Researcher: The target is bacterial glutaredoxin 2: MGSTFLILYSKPGCHLCEGLQEKLTQVNQPKFILEIRDITTREDWFAVYQYEIPVLCQKLQDREKPLPRLSPRASVKQLEQMLQKYLI

The starting binder is this nanobody: QVQLQESGGGLVQAGGSLRLSCAASGFTVSRRPMGWYRQAPGKEREFVAAIARLGIQMYADSVKGRFTISRDNAKNTVYLQMNSLKPEDTAVYYCAAYLIEGDFRETYWGQGTQVTVSS

Folding the sequences together gives this model.
């Protein structure tokens, strides 16, 4: 089983995005590599995600699997449980 | 089965106009992000325009002010109105749909329609 790659679609000034990113830095298990994608730097990301950010996806080769959205009030433990349940 | 069919391309003189259509089947264009891309000979496919879920339009700088993307939900069709065409706009134009299929986000492409702008 190889490394786990996550993508967080985000933009500067998105407070909900910042909160999720901070929680992701606190996750102990599972292990993953996180890529932050600023949707303002690509028109296709902006078109798709501007009303949905933050969006967390698992990157699988050239495909993306969107992960369930959690309440902004969700704990790091709830985030870990979601990742453990939904990562492939 | 998701399908996108472009039409409306052709030969036009510089300064002219064309309207491209992208008829969708297998999904509804309503509240879906949709886009137009183009590929000139010897170049990579490049972004032209997109319309977001809620209707916000975006354009590449090279076409801003000249092209307009829109959708007609009743006809399940996305349009690209191209005005003030330049020889540099010569390319194959592709419609794109950004959908979730099963558990994965996918981009679907049409077969393309040729636009040729003569000087």
């Amino acid at each position: 089983m190889g490394s786990t790659f996550l993508i967080l679609y985000s933009k500067p000034g998105c407070h909900l995005c910042e909160g999720l990113q901070e929680k992701l830095t606190q996750v102990n298990q599972p292990k993953f590599i996180l890529e932050i994608r600023d949707i303002t730097t690509r028109e296709d990301w902006f078109a798709v995600y501007q009303y949905e950010i933050p969006v967390l996806c698992q990157k699988l080769q050239d495909r993306e699997k969107p992960l369930p959205r959690l309440s902004p009030r969700a704990s790091v433990k709830q985030l870990e449980q979601m990742l453990q349940k939904y990562l492939i | 089965q998701v399908q996108l069919q472009e039409s409306g391309g052709g030969l036009v003189q510089a300064g002219g106009s064309l309207r491209l259509s992208c008829a969708a089947s297998g999904f509804t264009v309503s509240r879906r992000p949709m886009g137009w891309y183009r590929q000139a000979p010897g170049k990579e496919r490049e972004f032209v325009a997109a319309i977001a879920r809620l209707g916000i339009q975006m354009y590449a700088d090279s076409v801003k002010g000249r092209f307009t993307i829109s959708r007609d939900n009743a006809k399940n069709t996305v349009y690209l109105q191209m005005n003030s065409l330049k020889p540099e706009d010569t390319a194959v134009y592709y419609c794109a749909a950004y959908l979730i299929e099963g558990d994965f986000r996918e981009t679907y492409w049409g077969q393309g329609t040729q636009v040729t702008v003569s000087s």

Where does it sit?

Modeller: Its CDR2 lies against the target's Phe46, Ala47, Tyr51 and Glu52, on a helix and the loop after it. CDR1 and CDR3 meet at target Val48, and CDR3 also reaches strand residues from Leu60 to Lys65. Numbering is sequential along each chain, without an antibody scheme. All structures and effects on binding here are computed judgments from a structure prediction model, not measurements.

Researcher: The first trial puts Arg53Asn + Glu106Lys into the binder. What happens?

Modeller: It ranks far worse than the start. Arg53 in CDR2 originally forms a salt bridge with target Glu52, and Glu106 in CDR3 forms one with target Arg63. The variant cannot be placed reliably. Asparagine removes a charge and lysine sets like against like, so either could be responsible.

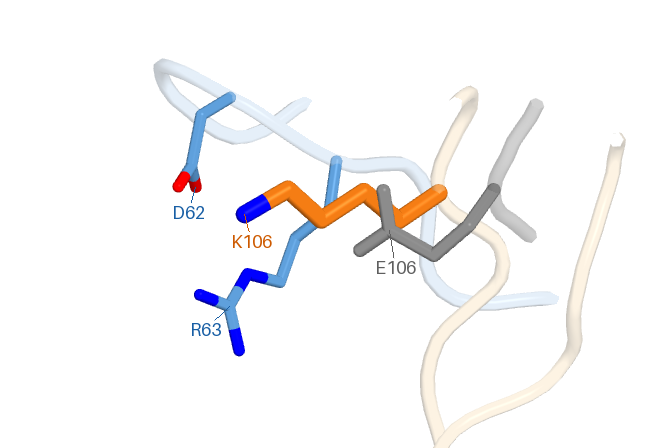
Binder Glu106Lys is shown near target Asp62 and Arg63, with the old side chain gray, the new one orange and target residues blue. In every panel, a dashed line is a polar contact in that particular model; a bond that most other predictions lack is treated as absent in the text.

Researcher: What about Glu101Val in CDR3?

Modeller: Computed binding goes up, and this becomes the working design. Neither side chain holds a steady contact with the target, so the contacts don't explain the gain.

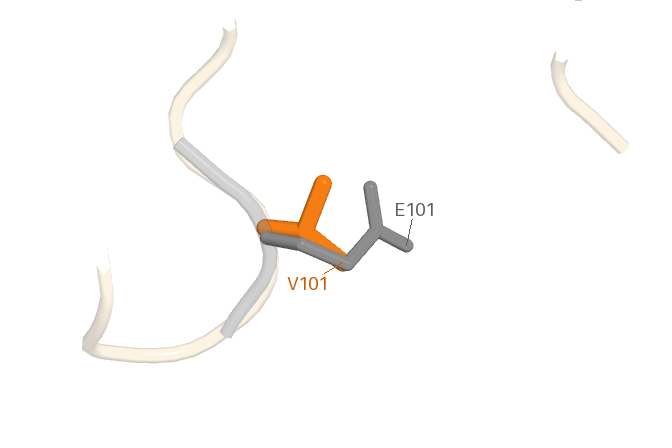
Binder Glu101Val is shown, with no target residue close enough to draw.

Researcher: And Ala50Trp + Arg53Trp + Phe104Lys on top of that?

Modeller: Predicted binding is much weaker. In the working design, CDR2's Ala50 and Arg53 only graze the target, while CDR3's Phe104 rests against target Leu60, Arg63 and Lys65. No dependable complex emerges afterwards. The tryptophans may crowd the site, or lysine may be repelled by its basic neighbours.

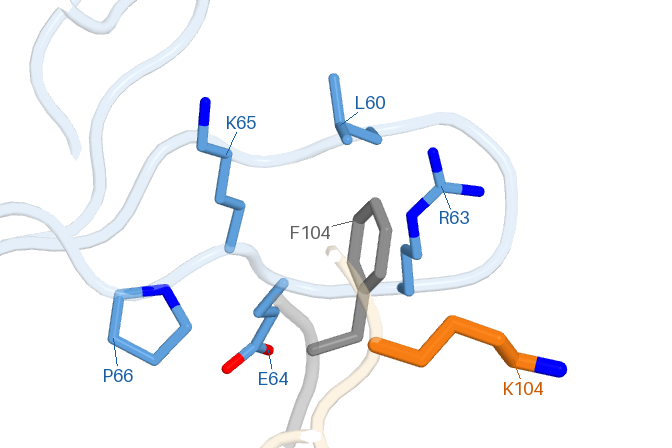
Binder Phe104Lys is shown among target Leu60, Arg63 and Lys65.

Researcher: How does Leu54Val + Met58Ser + Asp103Gly fare?

Modeller: It ranks about the same and is not kept. In CDR2, valine preserves the contact with target Tyr51, but serine loses methionine's packing against target Phe46 and Ala47. CDR3 position 103 skims the strand either way. Binder Ile100 gains target Pro66, while binder Ala52 and Arg105 lose target Ala47 and Val48, respectively. Gains and losses may cancel.

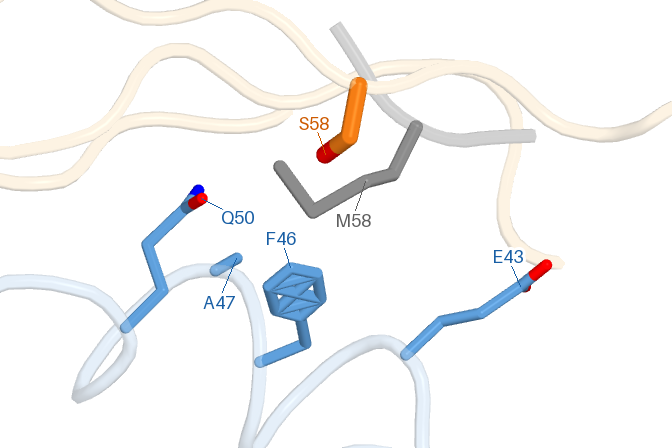
Binder Met58Ser is shown beside target Glu43, Phe46, Ala47 and Gln50.

Researcher: What does Met58Leu + Tyr98Met + Arg105Ile do?

Modeller: The modelled interface deteriorates sharply. Besides altering Met58, this removes CDR3's Tyr98 ring from target Val48. It also replaces Arg105, which lies against target Val48 and Tyr49, hydrogen-bonds to that tyrosine and pairs with target Glu52. Isoleucine cannot supply those polar side-chain interactions, but the variant has no trustworthy placement and no substitution is isolated.

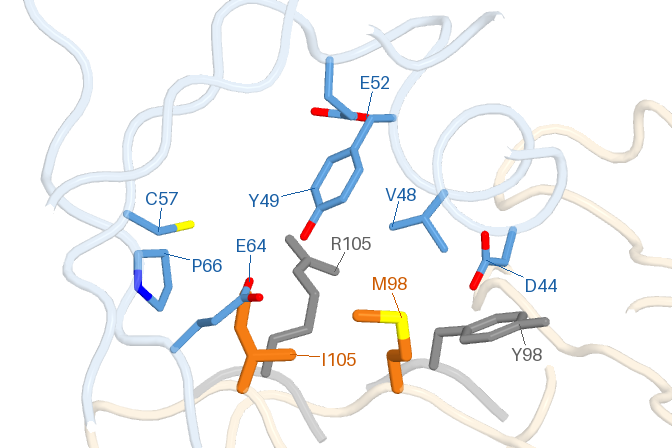
Binder Arg105Ile and Tyr98Met are shown with target Asp44, Val48, Tyr49, Glu52 and Glu64.

Researcher: And Met58Ser + Arg105Leu?

Modeller: Computed binding goes down. Leu105 retains the backbone hydrogen bond to target Glu64 and, along with binder Ile100, picks up target Pro66, but arginine's links to target Val48, Tyr49 and Glu52 disappear. Ser58 merely brushes the helix. The new packing apparently fails to cover these losses.

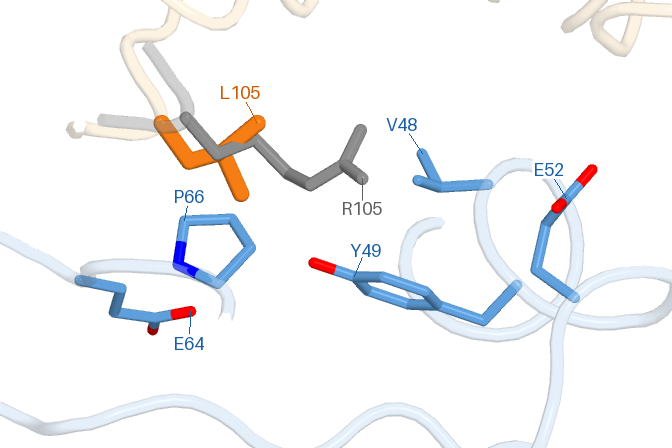
Binder Arg105Leu is shown with target Val48, Tyr49, Glu52, Glu64 and Pro66.

Researcher: What comes of Ala50Pro + Asp103Asn + Phe104His?

Modeller: That trial ranks far worse. Ala50 and Asp103 have only marginal contacts to lose, whereas Phe104 covers the patch around target Leu60, and the variant's position is uncertain. Histidine's smaller, more polar ring may suit that patch poorly, though proline could also distort the base of CDR2.

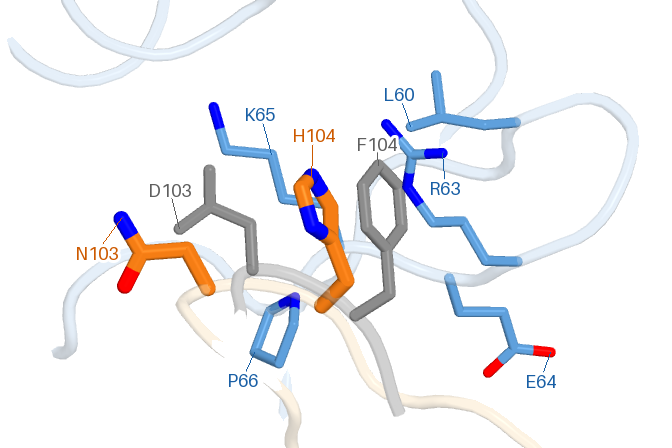
Binder Phe104His and Asp103Asn are shown near target Leu60 and Arg63 through Pro66.

Researcher: What about Phe104Pro alone?

Modeller: Predicted binding is far weaker, with no convincing bound arrangement. Here the loss belongs to a single substitution. Phenylalanine can spread across target Leu60 and the hydrocarbon stems of target Arg63 and Lys65. Proline lacks that reach and may also bend the backbone where binder Arg105 bonds to target Glu64.

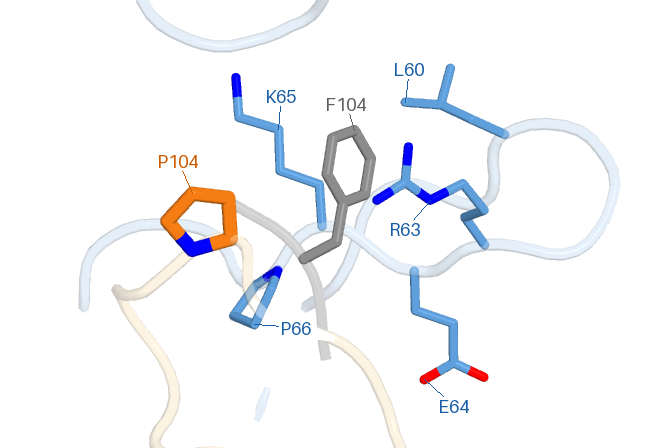
Binder Phe104Pro is laid onto the earlier design's pose, beside target Leu60, Arg63 and Lys65.

Researcher: How does Arg32Asn + Leu54Val + Asp103Gly compare?

Modeller: The modelled interface improves, and all three join Val101 in the working design. CDR1 position 32 has no stable contact before or after, Val54 still meets target Tyr51, and Gly103 still skims the strand. Binder Ala52 actually loses target Ala47, and binder Arg105 loses target Val48 and the hydrogen bond to Tyr49, so the contacts offer no explanation. The earlier neutral trial shared the changes at 54 and 103, which points to Asn32, retaining Met58, or both.

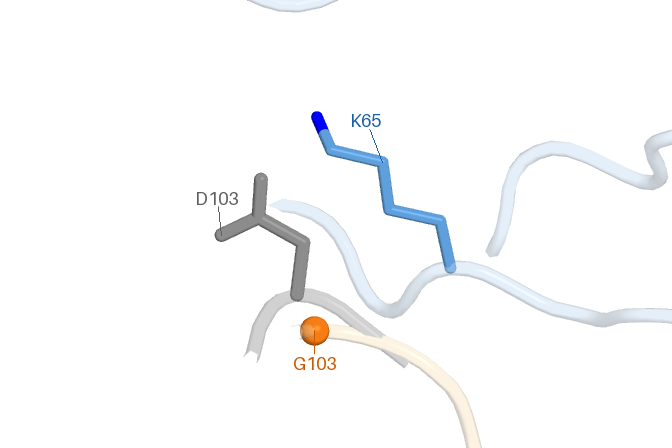
Binder Asp103Gly is shown next to target Lys65.

Researcher: From there, what of Met58Tyr + Gly103Trp + Arg105Leu?

Modeller: Computed binding drops steeply. Beforehand, Met58 sits on target Phe46 and Ala47, Gly103 lies close to the strand, and Arg105 bonds through its backbone to target Glu64. Afterwards, the nanobody has no reliable placement. The large aromatics may not fit, although their effects cannot be separated from the leucine's.

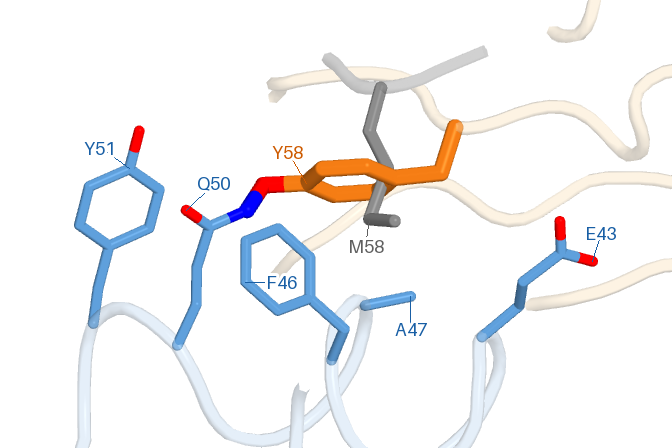
Binder Met58Tyr is shown with target Glu43, Phe46, Ala47, Gln50 and Tyr51.

Researcher: And the smaller side chains of Val54Gly + Met58Ser?

Modeller: The pair ranks worse. Glycine gives up valine's contact with target Tyr51, and serine leaves target Phe46 and Ala47 for a faint touch on Gln50. Both strip nonpolar packing from CDR2, which probably accounts for the decline.

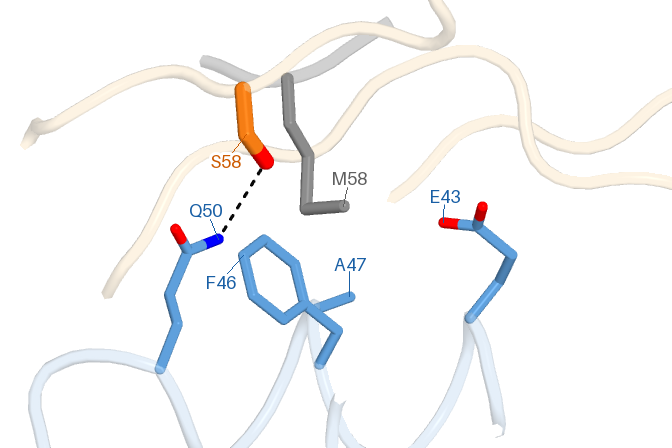
Binder Met58Ser is shown near target Phe46, Ala47 and Gln50.

Researcher: What does Met58Trp do by itself?

Modeller: Predicted binding is weaker. Tryptophan keeps target Phe46 but loses Ala47, and binder Tyr98 loses its contact with target Asp44. A flexible methionine seems to follow this helix surface better than a broad, rigid ring does.

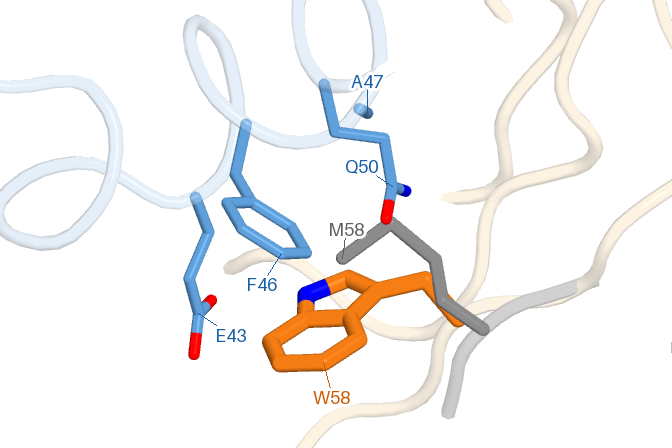
Binder Met58Trp is shown against target Glu43, Phe46, Ala47 and Gln50.

Researcher: How about Val101Asp + Gly103Tyr + Glu106Asp, all in CDR3?

Modeller: The modelled interface deteriorates badly. Yet Asp101 grazes target Arg63 as valine did, Asp106 keeps the salt bridge to it, Tyr103 now leans on target Lys65, and binder Arg105 regains target Val48. The contacts don't account for the result. The trial does restore an acid at 101, where replacing one helped, so that charge may be unfavorable.

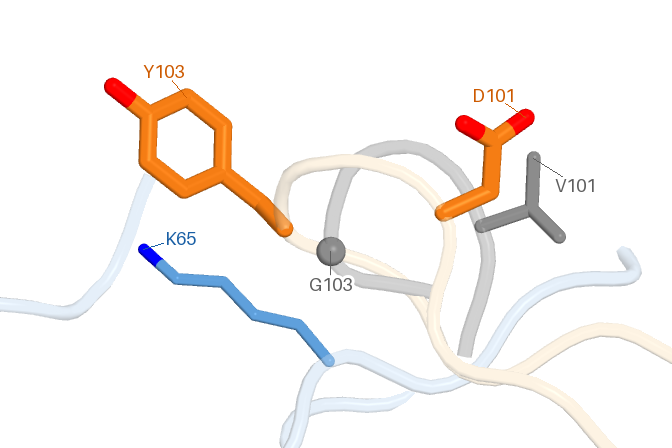
Binder Gly103Tyr and Val101Asp are shown with target Lys65.

Researcher: And Ile56Leu + Met58Leu + Tyr98Glu?

Modeller: It ranks far below the working design. The CDR2 leucines preserve the contacts with target Tyr51, Phe46 and Ala47, Glu98 still meets target Val48, and binder Arg105 recovers its hydrogen bond to target Tyr49. However, position 98 loses target Asp44. A carboxylate near that acid and against a nonpolar valine is a plausible cost, though the leucines may contribute.

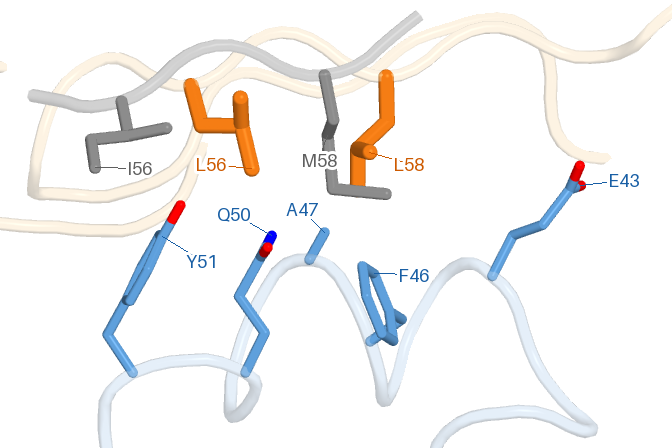
Binder Met58Leu and Ile56Leu are shown beside target Phe46, Ala47 and Tyr51.

Researcher: What happens with Val54Pro + Gln57Pro?

Modeller: Predicted binding is much stronger, and both enter the working design. Pro54 takes over valine's contact with target Tyr51, and binder Ala52 now rests on that tyrosine too. Position 57 makes no lasting contact in either form. Proline restricts the backbone, so the pair may hold CDR2 in a suitable shape, but neither can be credited alone.

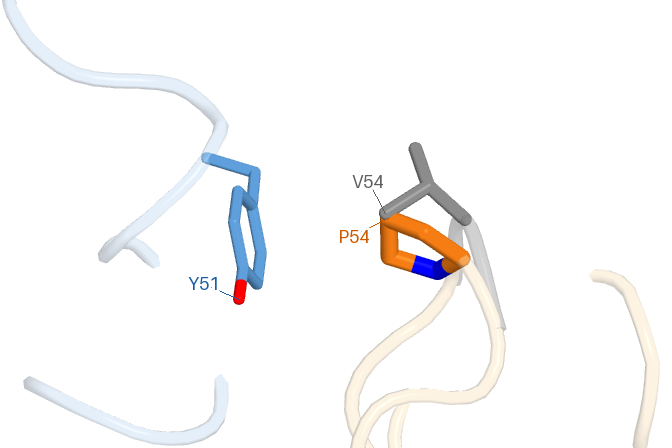
Binder Val54Pro is shown beside target Tyr51.

Researcher: How does Pro54Asp + Gly103Arg + Phe104Asp do?

Modeller: Computed binding falls a long way, and no credible complex is predicted. Aspartates replace the nonpolar groups that covered target Tyr51 and Leu60, while arginine brings bulk and positive charge near target Lys65. Any of these could be damaging.

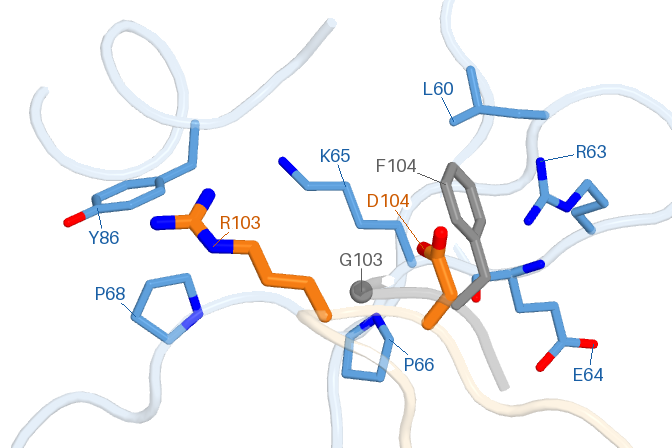
Binder Phe104Asp and Gly103Arg are laid onto the earlier design's pose, near target Leu60, Arg63, Lys65 and Pro66.

Researcher: And Ala50Val + Pro54Ile?

Modeller: This ranks much worse. Val50 presses on target Ala47, which alanine only brushed, and binder Met58 loses its own contact there. Ile54 still reaches target Tyr51. Valine may displace the methionine, or the loop may miss proline's rigidity.

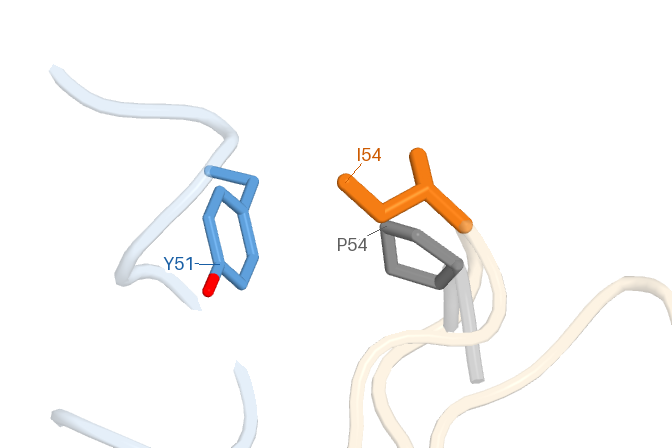
Binder Pro54Ile is shown next to target Tyr51.

Researcher: What about Pro33Asp in CDR1?

Modeller: Predicted binding weakens greatly. Proline sits against target Val48, and with aspartate the nanobody can no longer be positioned with confidence. A charge probably suits that nonpolar spot poorly, and losing proline's backbone constraint may add to the cost.

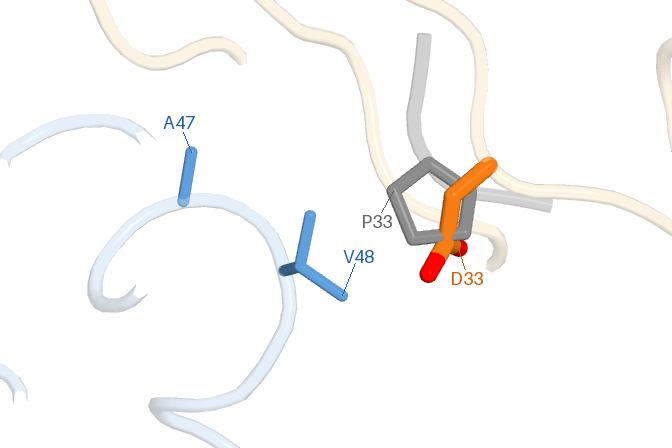
Binder Pro33Asp is shown with target Ala47 and Val48.

Researcher: Which design ranks best overall?

Modeller: The one carrying Arg32Asn + Leu54Pro + Gln57Pro + Glu101Val + Asp103Gly, which ranks far better than the start and has a confidently predicted interface: QVQLQESGGGLVQAGGSLRLSCAASGFTVSRNPMGWYRQAPGKEREFVAAIARPGIPMYADSVKGRFTISRDNAKNTVYLQMNSLKPEDTAVYYCAAYLIVGGFRETYWGQGTQVTVSS

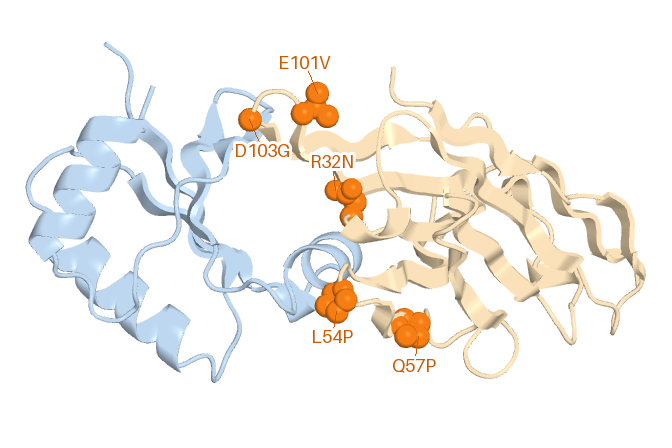
The whole final complex is shown with the target pale blue, the binder pale orange and side chains that differ from the start as orange spheres.

Researcher: So what does this target want from a binder?

Modeller: The predictions favor closely fitted, largely nonpolar cover for its helix and adjoining loop. Binder Pro33 and Tyr98 sit on target Val48, framework Phe47 meets target Glu43, and flexible Met58 spans target Glu43, Phe46 and Ala47. Binder Ala52, Pro54 and Ile56 gather around target Tyr51, with the prolines at 54 and 57 favored as a pair.

Along the strands, they favor aromatic Phe104 against target Leu60, Arg63 and Lys65, with binder Ile100 on target Pro66 and the backbone of binder Arg105 bonded to target Glu64. Salt bridges join binder Arg53 to target Glu52 and binder Glu106 to target Arg63.

Single substitutions argue against aspartate at binder position 33, tryptophan at 58, glutamate at 101 and proline at 104. Combined ones suggest, less firmly, keeping 50 and 103 small, retaining arginine at 105 and both salt bridges, and avoiding charge at 54, 98 and 104.